The target was a disease resistance protein from Sesamum, possibly a single domain of it: MEKSPLPALASLPNLAELQLVDCYIGEELIFEAYSFKKLKNLVIEEFSQLHTIVIQGGAMPELKEMSLGKCPELRMFPRGIHNLAKVEKLSVYDMGKEFVARIRRNGEDQVMVGRIPVVHFQ

The starting binder was a nanobody (VHH), numbered here sequentially along its chain: EVQLVESGGGLVQPGGSLRLSCAASDYTVILLLAGWYRQAPGKGREFVAAIDLGGNTKYADSVKGRFTISRDNSKNTVYLQMNSLRAEDTAVYYCAARVLSSSGQRYWGQGTQVTVSS

Predicted complex (target, then binder):
Amino acid sequence: MEKSPLPALASLPNLAELQLVDCYIGEELIFEAYSFKKLKNLVIEEFSQLHTIVIQGGAMPELKEMSLGKCPELRMFPRGIHNLAKVEKLSVYDMGKEFVARIRRNGEDQVMVGRIPVVHFQ
Amino acid sequence: EVQLVESGGGLVQPGGSLRLSCAASDYTVILLLAGWYRQAPGKGREFVAAIDLGGNTKYADSVKGRFTISRDNSKNTVYLQMNSLRAEDTAVYYCAARVLSSSGQRYWGQGTQVTVSS
Repeated sequence: MEKSPLPALASLPNLAELQLVDCYIGEELIFEAYSFKKLKNLVIEEFSQLHTIVIQGGAMPELKEMSLGKCPELRMFPRGIHNLAKVEKLSVYDMGKEFVARIRRNGEDQVMVGRIPVVHFQ
Repeated sequence: EVQLVESGGGLVQPGGSLRLSCAASDYTVILLLAGWYRQAPGKGREFVAAIDLGGNTKYADSVKGRFTISRDNSKNTVYLQMNSLRAEDTAVYYCAARVLSSSGQRYWGQGTQVTVSS
């Protein structure tokens, strides 16, 4: 049974920036509907076991920038990334081979991120 | 500045138990991934156990079933319950944690000695 850290973090008042580095050992993160209402920048880095991120409708409604890096088991963009209505920049770096290969072959993943003005891959 | 303070080490007979505690000196910080490492004389530092903010745990094979990591977020404290102690568990035990901050920095405690006498 995976236990989410997100409810505790979502309860913090006025959280505009969240930088999470090597701090979660579960396999799935779900950003629940209407959570993190004031969050503008999110970094998820070095989560060694993370393979799925889900973004429910209305989550992080003010998010401007998102970075995903060094998550070797993450194989696709977050499910529901299109729910991030205000994201202007997505940075992805040092991901596993399957993530990179999936983006190159899978038009569905490319369409999902194509609505984001700036997408950087490294 | 964050300081991690360990307590609970000591001398115990084989088969005995000890409970280690690790608390952040600044109660305003939030411990994210926290854990314990140990170092025996002449050896490298080895992973023992970790717990993340949600309560997911991971253990080294050598301690599974004997050690339990837990946390009390209201006290900003992480615990290591060590049961069925063996001579090979003798080491300095270090607490380490990532805190919620703009840098994502990892902090280490000063260590607490655990000695299991035969």

All structures and effects on binding are computed predictions, not measurements, and may be mistaken.

The first mutant changed binder G to Q at position 54, K to Y at 58 and S to D at 103. It was expected to be a much weaker binder than the starting sequence, which remained the working design. G54 and K58, in CDR2, had only grazed target K3 to P5 and I25 respectively, while S103, in CDR3, had brushed target Q19. The mutant could not be placed reliably on the target, and those faint contacts did not explain why.

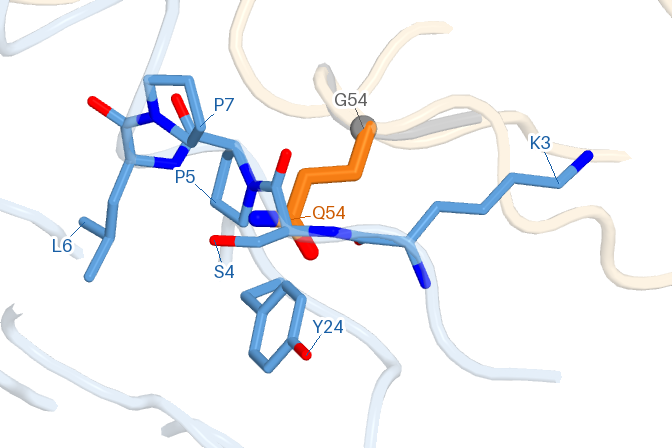
G to Q at position 54, overlaid on the earlier design's pose near target K3, S4 and P5, with the old side chain gray, the new one orange and target residues blue. In every panel, a dashed line is a polar contact in that particular model; the discussion ignores those that don't recur across predictions.

The next edits were L to F at position 53, G to Q at 54 and S to Y at 101. This mutant was also expected to bind much more weakly. Binder L53 had rested against P5 and L9 in a target helix, whereas S101 had made no lasting contact. No dependable pose emerged, perhaps because two enlarged side chains crowded CDR2 against that helix.

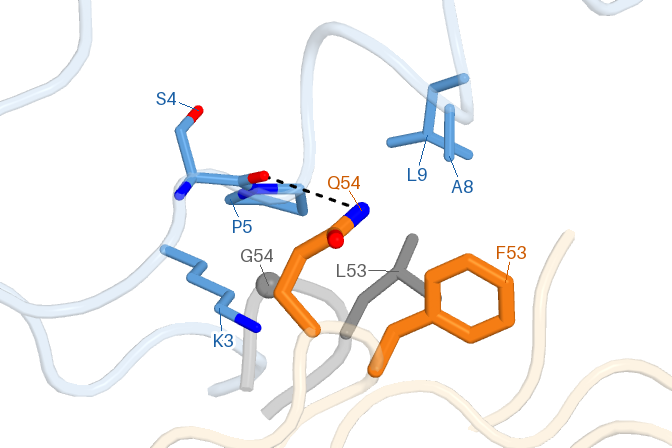
L to F at position 53 and G to Q at 54, with target S4, P5, A8 and L9.

Changing G to S at position 54 and S to G at 102 gave a much weaker predicted binder. The old residues had only skimmed the target, at K3 to P5 and at Q19, yet the binding position became uncertain. Glycine permits backbone angles that other residues resist, so either edit could have altered a loop's shape.

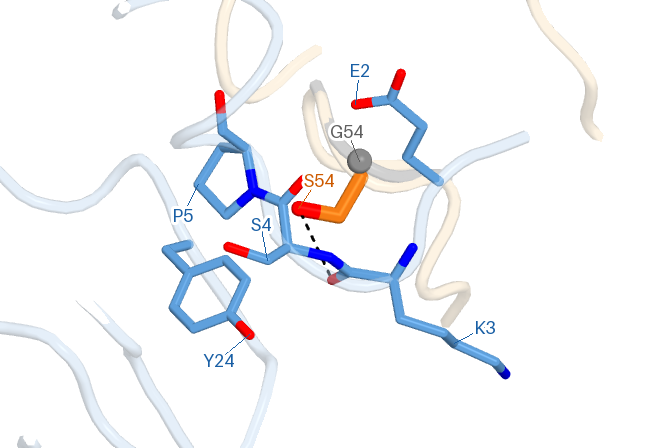
G to S at position 54, beside target K3, S4 and P5.

With D to E at position 52 and L to G at 53, the nanobody was expected to be a far weaker binder. D52 had lain against target Y24 and I25 and hydrogen-bonded to the I25 backbone. Glutamate keeps the charge but reaches farther, possibly overshooting that bond, while glycine removed the side chain that had covered target P5 and L9. No convincing complex was found.

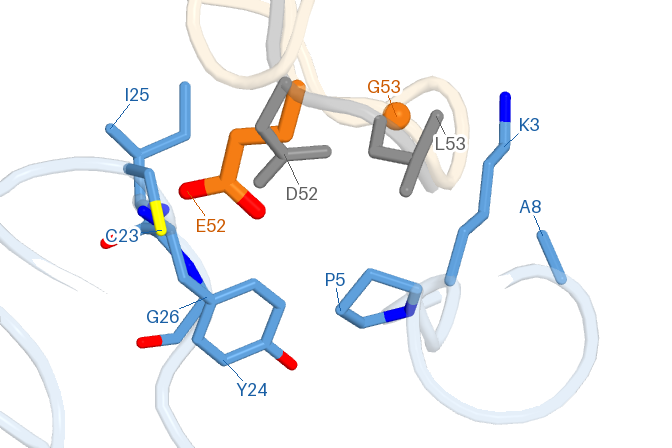
D to E at position 52 and L to G at 53, overlaid on the earlier pose near target P5, Y24 and I25.

Another mutant combined G to I at position 54 with K to R at 58. Much weaker binding was predicted. Both positions had been at the fringe of the interface, but the mutant had no trustworthy pose. Since arginine preserved the positive charge, suspicion fell more naturally on the branched isoleucine replacing glycine, though the edits were not separated.

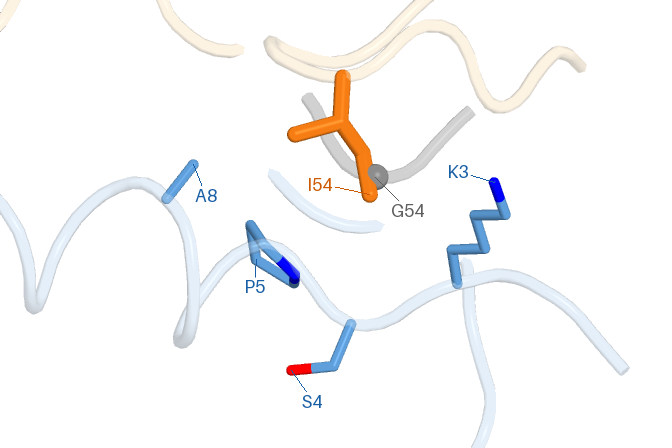
G to I at position 54, with target K3, S4, P5 and A8.

A to S at position 50 and L to I at 53 produced what was expected to be a much weaker binder. A50, in CDR2, had lightly touched target I25, and serine made that spot more polar. Isoleucine branches closer to the backbone than leucine and may have fitted target P5 and L9 less well. Modest as both edits were, the pose was left in doubt.

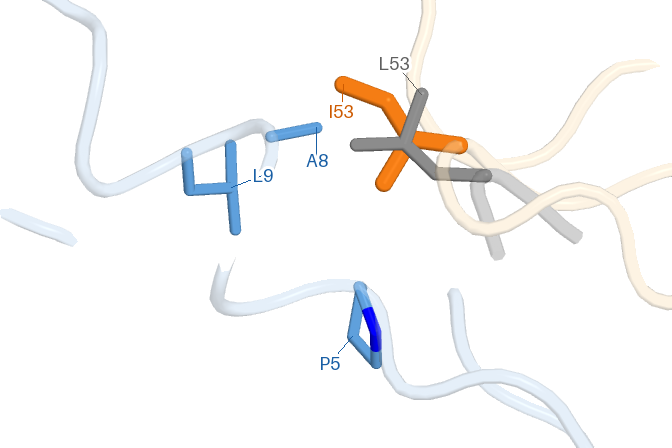
L to I at position 53, facing target P5, A8 and L9.

The edits N to S at position 56, R to L at 98 and S to P at 102 made a far weaker predicted binder. N56, in CDR2, had met target K3 and I25 and hydrogen-bonded to the K3 backbone. R98, in CDR3, had formed a salt bridge with target D22. Serine may have been too short for the first bond, leucine could not form the second, and proline restricted the CDR3 backbone. The mutant found no secure placement.

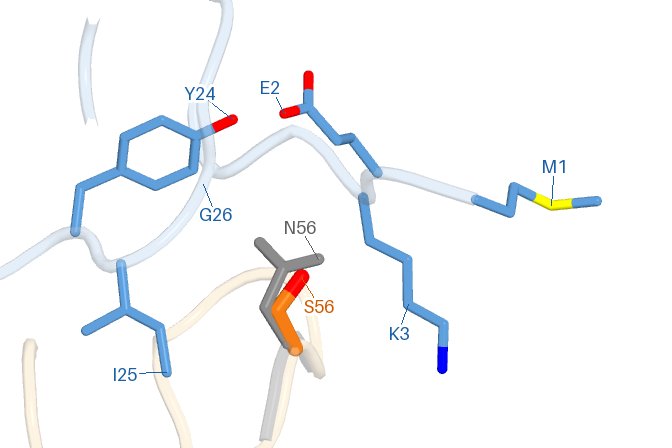
N to S at position 56, overlaid on the earlier pose near target E2, K3 and I25.

A mutant carrying G to D at position 55, N to L at 56 and S to A at 103 was expected to bind far more weakly. G55 and S103 had made only glancing contact with target K3 and Q19. Leucine is close to asparagine in size, but its side chain cannot hydrogen-bond to the target backbone, one plausible reason that no reliable pose remained.

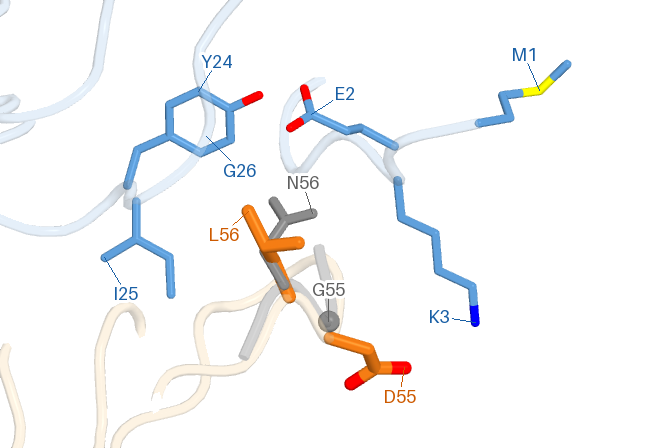
G to D at position 55 and N to L at 56, near target E2, K3 and I25.

For D to P at position 52 with K to Y at 58, the prediction was a much weaker binder. Proline lacks the polar side chain with which D52 had lain beside the target I25 backbone, and its ring could have distorted CDR2. Tyrosine added bulk near the same target residue. The complex could not be modelled with confidence.

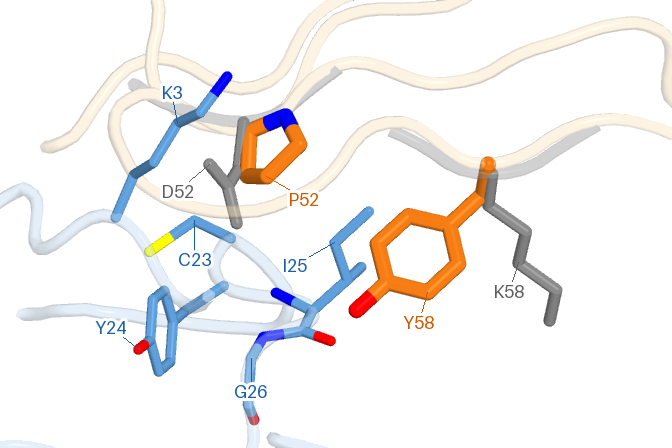
D to P at position 52 and K to Y at 58, overlaid on the earlier pose by target Y24, I25 and G26.

K to Y at position 58 was then paired with S to R at 102, and a much weaker binder was expected. The original side chains had scarcely reached target I25 and Q19, so the loss of a clear pose had no obvious explanation. Tyrosine 58 had now appeared in several poorly rated mutants, but never alone.

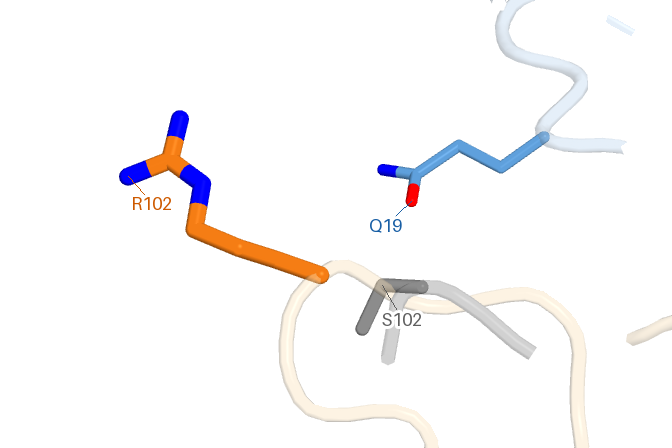
S to R at position 102, next to target Q19.

Replacing L with V at position 32 and S with Y at 103 gave a far weaker expected binder. L32, in CDR1, had leaned on target C23, and the shorter valine may have filled that space less well. Tyrosine placed a large ring where serine had just brushed target Q19. The resulting pose was too uncertain to interpret.

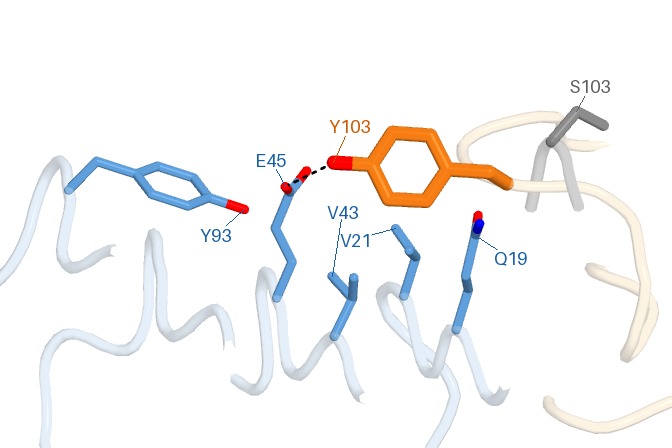
S to Y at position 103, with target Q19, V21 and V43.

The next mutant changed L to M at position 33 and G to F at 104. It was expected to be a stronger binder and became the working design. In CDR1, L33 had contacted target D22, C23 and I25; the flexible methionine instead lay along C23, Y24 and I25. In CDR3, G104 had made no steady contact, whereas phenylalanine covered Q19 and V21 on a target strand.

Binder L32 also gained contact with target L20, R98 with target V21, and S103 hydrogen-bonded to the target Q19 backbone. Burying more nonpolar surface probably helped, although the credit could not be divided between the two edits.

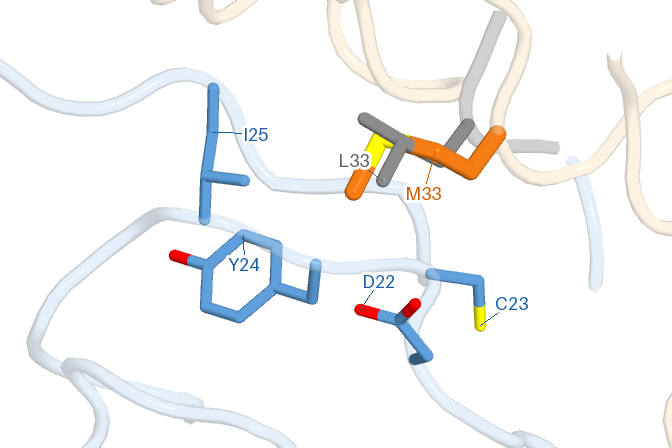
L to M at position 33, alongside target D22, C23, Y24 and I25.

On this background, S to P at position 101 and S to G at 103 yielded a much weaker predicted binder, and the edits were set aside. P101 only grazed target Q19, and G103 made faint contact with Q19 and V21 without the former hydrogen bond. Binder F104 reached target V43, but M33 lost target Y24 and R98 lost its salt bridge to target D22. These losses apparently outweighed the gain.

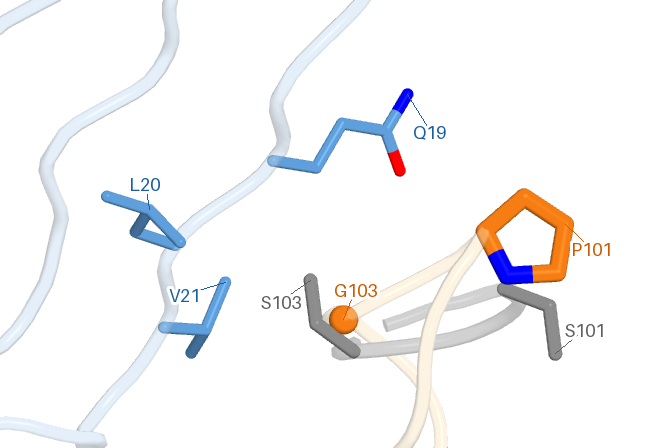
S to P at position 101 and S to G at 103, near target Q19, L20 and V21.

D to P at position 52, L to E at 53 and R to K at 98 were combined next. The mutant was expected to be a far weaker binder than the working design. Proline again displaced D52 from beside target I25, and glutamate put a charge against nonpolar target P5 and L9. Lysine kept the charge of R98 but may not have matched its bonds to target D22 and the V21 backbone. No credible pose was obtained.

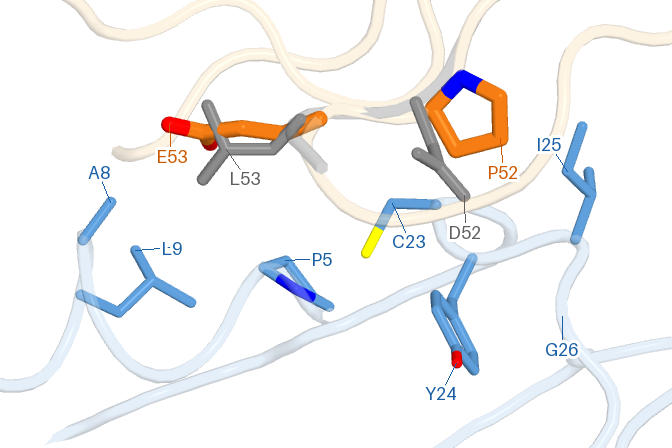
D to P at position 52 and L to E at 53, overlaid on the earlier pose near target P5, L9, Y24 and I25.

A further mutant carried L to Y at position 100, S to P at 101 and S to G at 103. A stronger binder was predicted, and it became the working design with all three edits. L100, in CDR3, had contacted target L9, while tyrosine spread across target L12, L15 and L18. Binder L32 picked up target L9, and F104 reached target V43. As before, P101 and G103 made only light contact, and R98 lost its salt bridge to target D22.

The edits at 101 and 103 had fared badly without tyrosine, so the comparison isolated Y100 as the edit that turned the outcome on this background. Its broad ring probably suited the cluster of target leucines. Whether it needed the other two edits was not tested.

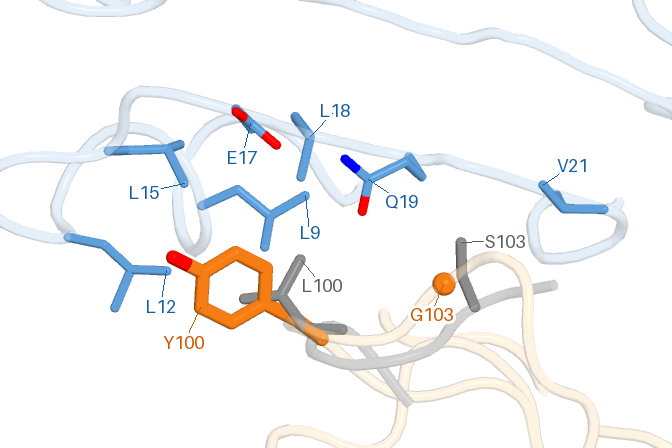
L to Y at position 100 and S to G at 103, with target L12, L15, L18 and Q19.

With K to T at position 58 and F to L at 104, the new working design gave way to a mutant expected to bind much more weakly, so neither edit was kept. K58 had been marginal at target I25, but F104 had spanned target Q19, V21 and V43. Leucine, though hydrophobic, offers a smaller and less flat surface, which may explain why the pose became unreliable.

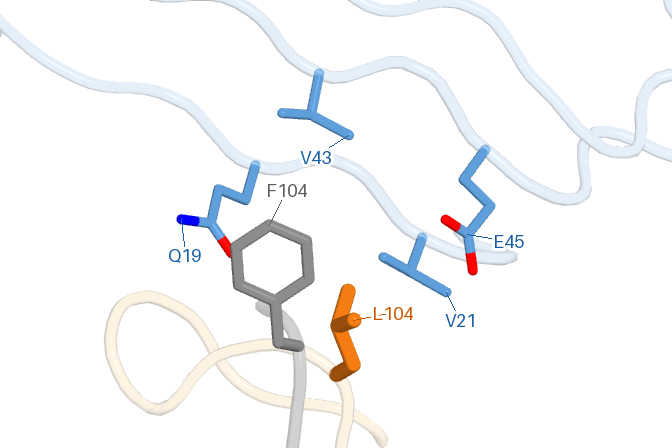
F to L at position 104, against target Q19, V21 and V43.

M to S at position 33 and G to N at 103 made a far weaker predicted binder. Serine was probably too small and polar to replace methionine along target C23, Y24 and I25, and asparagine added a side chain where glycine had sat near target Q19 and V21. The mutant could not be positioned with any certainty.

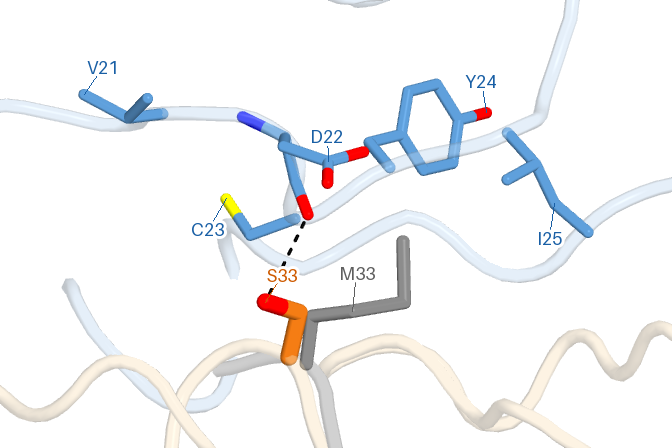
M to S at position 33, by target C23, Y24 and I25.

The pairing of L to V at position 32 with G to N at 103 was expected to give a much weaker binder. Valine kept target C23 but no longer reached L9, and N103 only brushed target Q19. Binder L53 lost target P5, and Y100 lost target L15 and L18. M33 and R98 regained target D22, salt bridge included, but this apparently could not compensate for the lost hydrophobic contact.

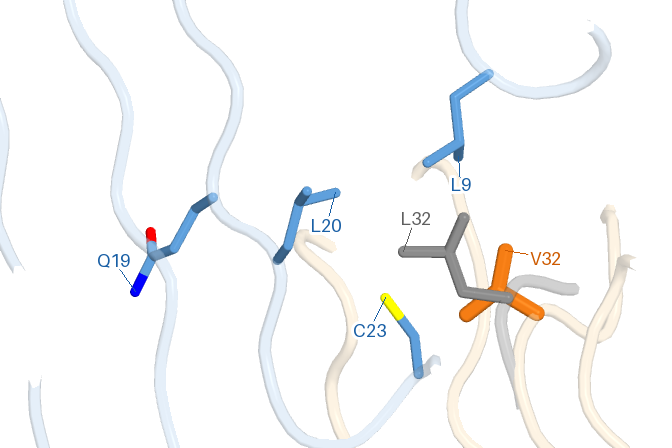
L to V at position 32, with target L9, L20 and C23.

Changing M to W at position 33, Y to W at 100 and R to H at 106 led to a far weaker expected binder. The tryptophans may have been too bulky for the sites that M33 and Y100 had filled, around target Y24 and L15 respectively. R106, in CDR3, had formed a salt bridge with target D22, which the shorter, mostly neutral histidine was unlikely to keep. No dependable pose was found.

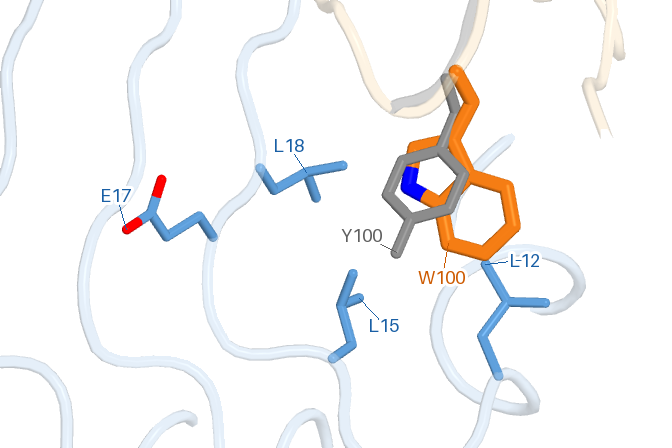
Y to W at position 100, overlaid on the earlier pose near target L12, L15 and L18.

The best design overall carried L to M at position 33, L to Y at 100, S to P at 101, S to G at 103 and G to F at 104. It had a confidently modelled interface and was expected to be a much stronger binder than the start: EVQLVESGGGLVQPGGSLRLSCAASDYTVILLMAGWYRQAPGKGREFVAAIDLGGNTKYADSVKGRFTISRDNSKNTVYLQMNSLRAEDTAVYYCAARVYPSGFQRYWGQGTQVTVSS

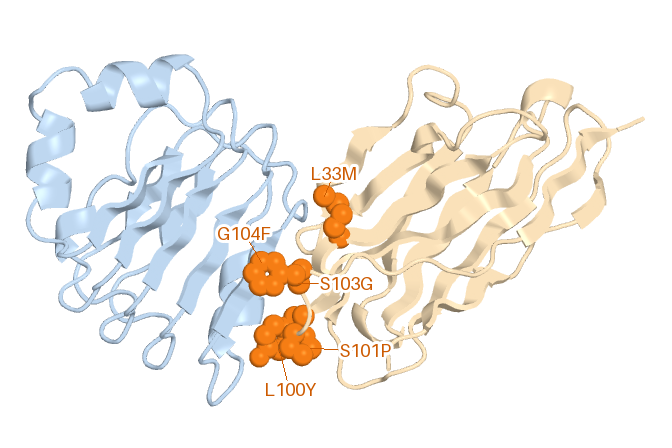
The whole final complex, with the target pale blue, the binder pale orange and side chains that differ from the start as orange spheres.

Against this target, the predictions favored well-fitted hydrophobic contact. Binder CDR3 supplied aromatic rings, with Y100 on target L12, L15 and L18 and F104 on target Q19, V21 and V43. Medium-sized nonpolar side chains covered the rest: I30 on target L12, L32 on target L9 and C23, M33 along target C23 to I25, and L53 on target P5 and L9.

The favored polar residues were D52 and N56, hydrogen-bonded to the target backbone at I25 and K3, R98 to the backbone at target V21, and R106, paired with target D22. A salt bridge from R98 appeared dispensable when the hydrophobic fit was good.

The predictions argued against shrinking the side chains at binder 32, 33 and 104, using tryptophan at 33 and 100, or disturbing CDR2, where every mutant fared much worse, even with edits at lightly engaged G54 and K58. Because those edits always came in combinations, these cautions applied more firmly to the groups than to any single substitution.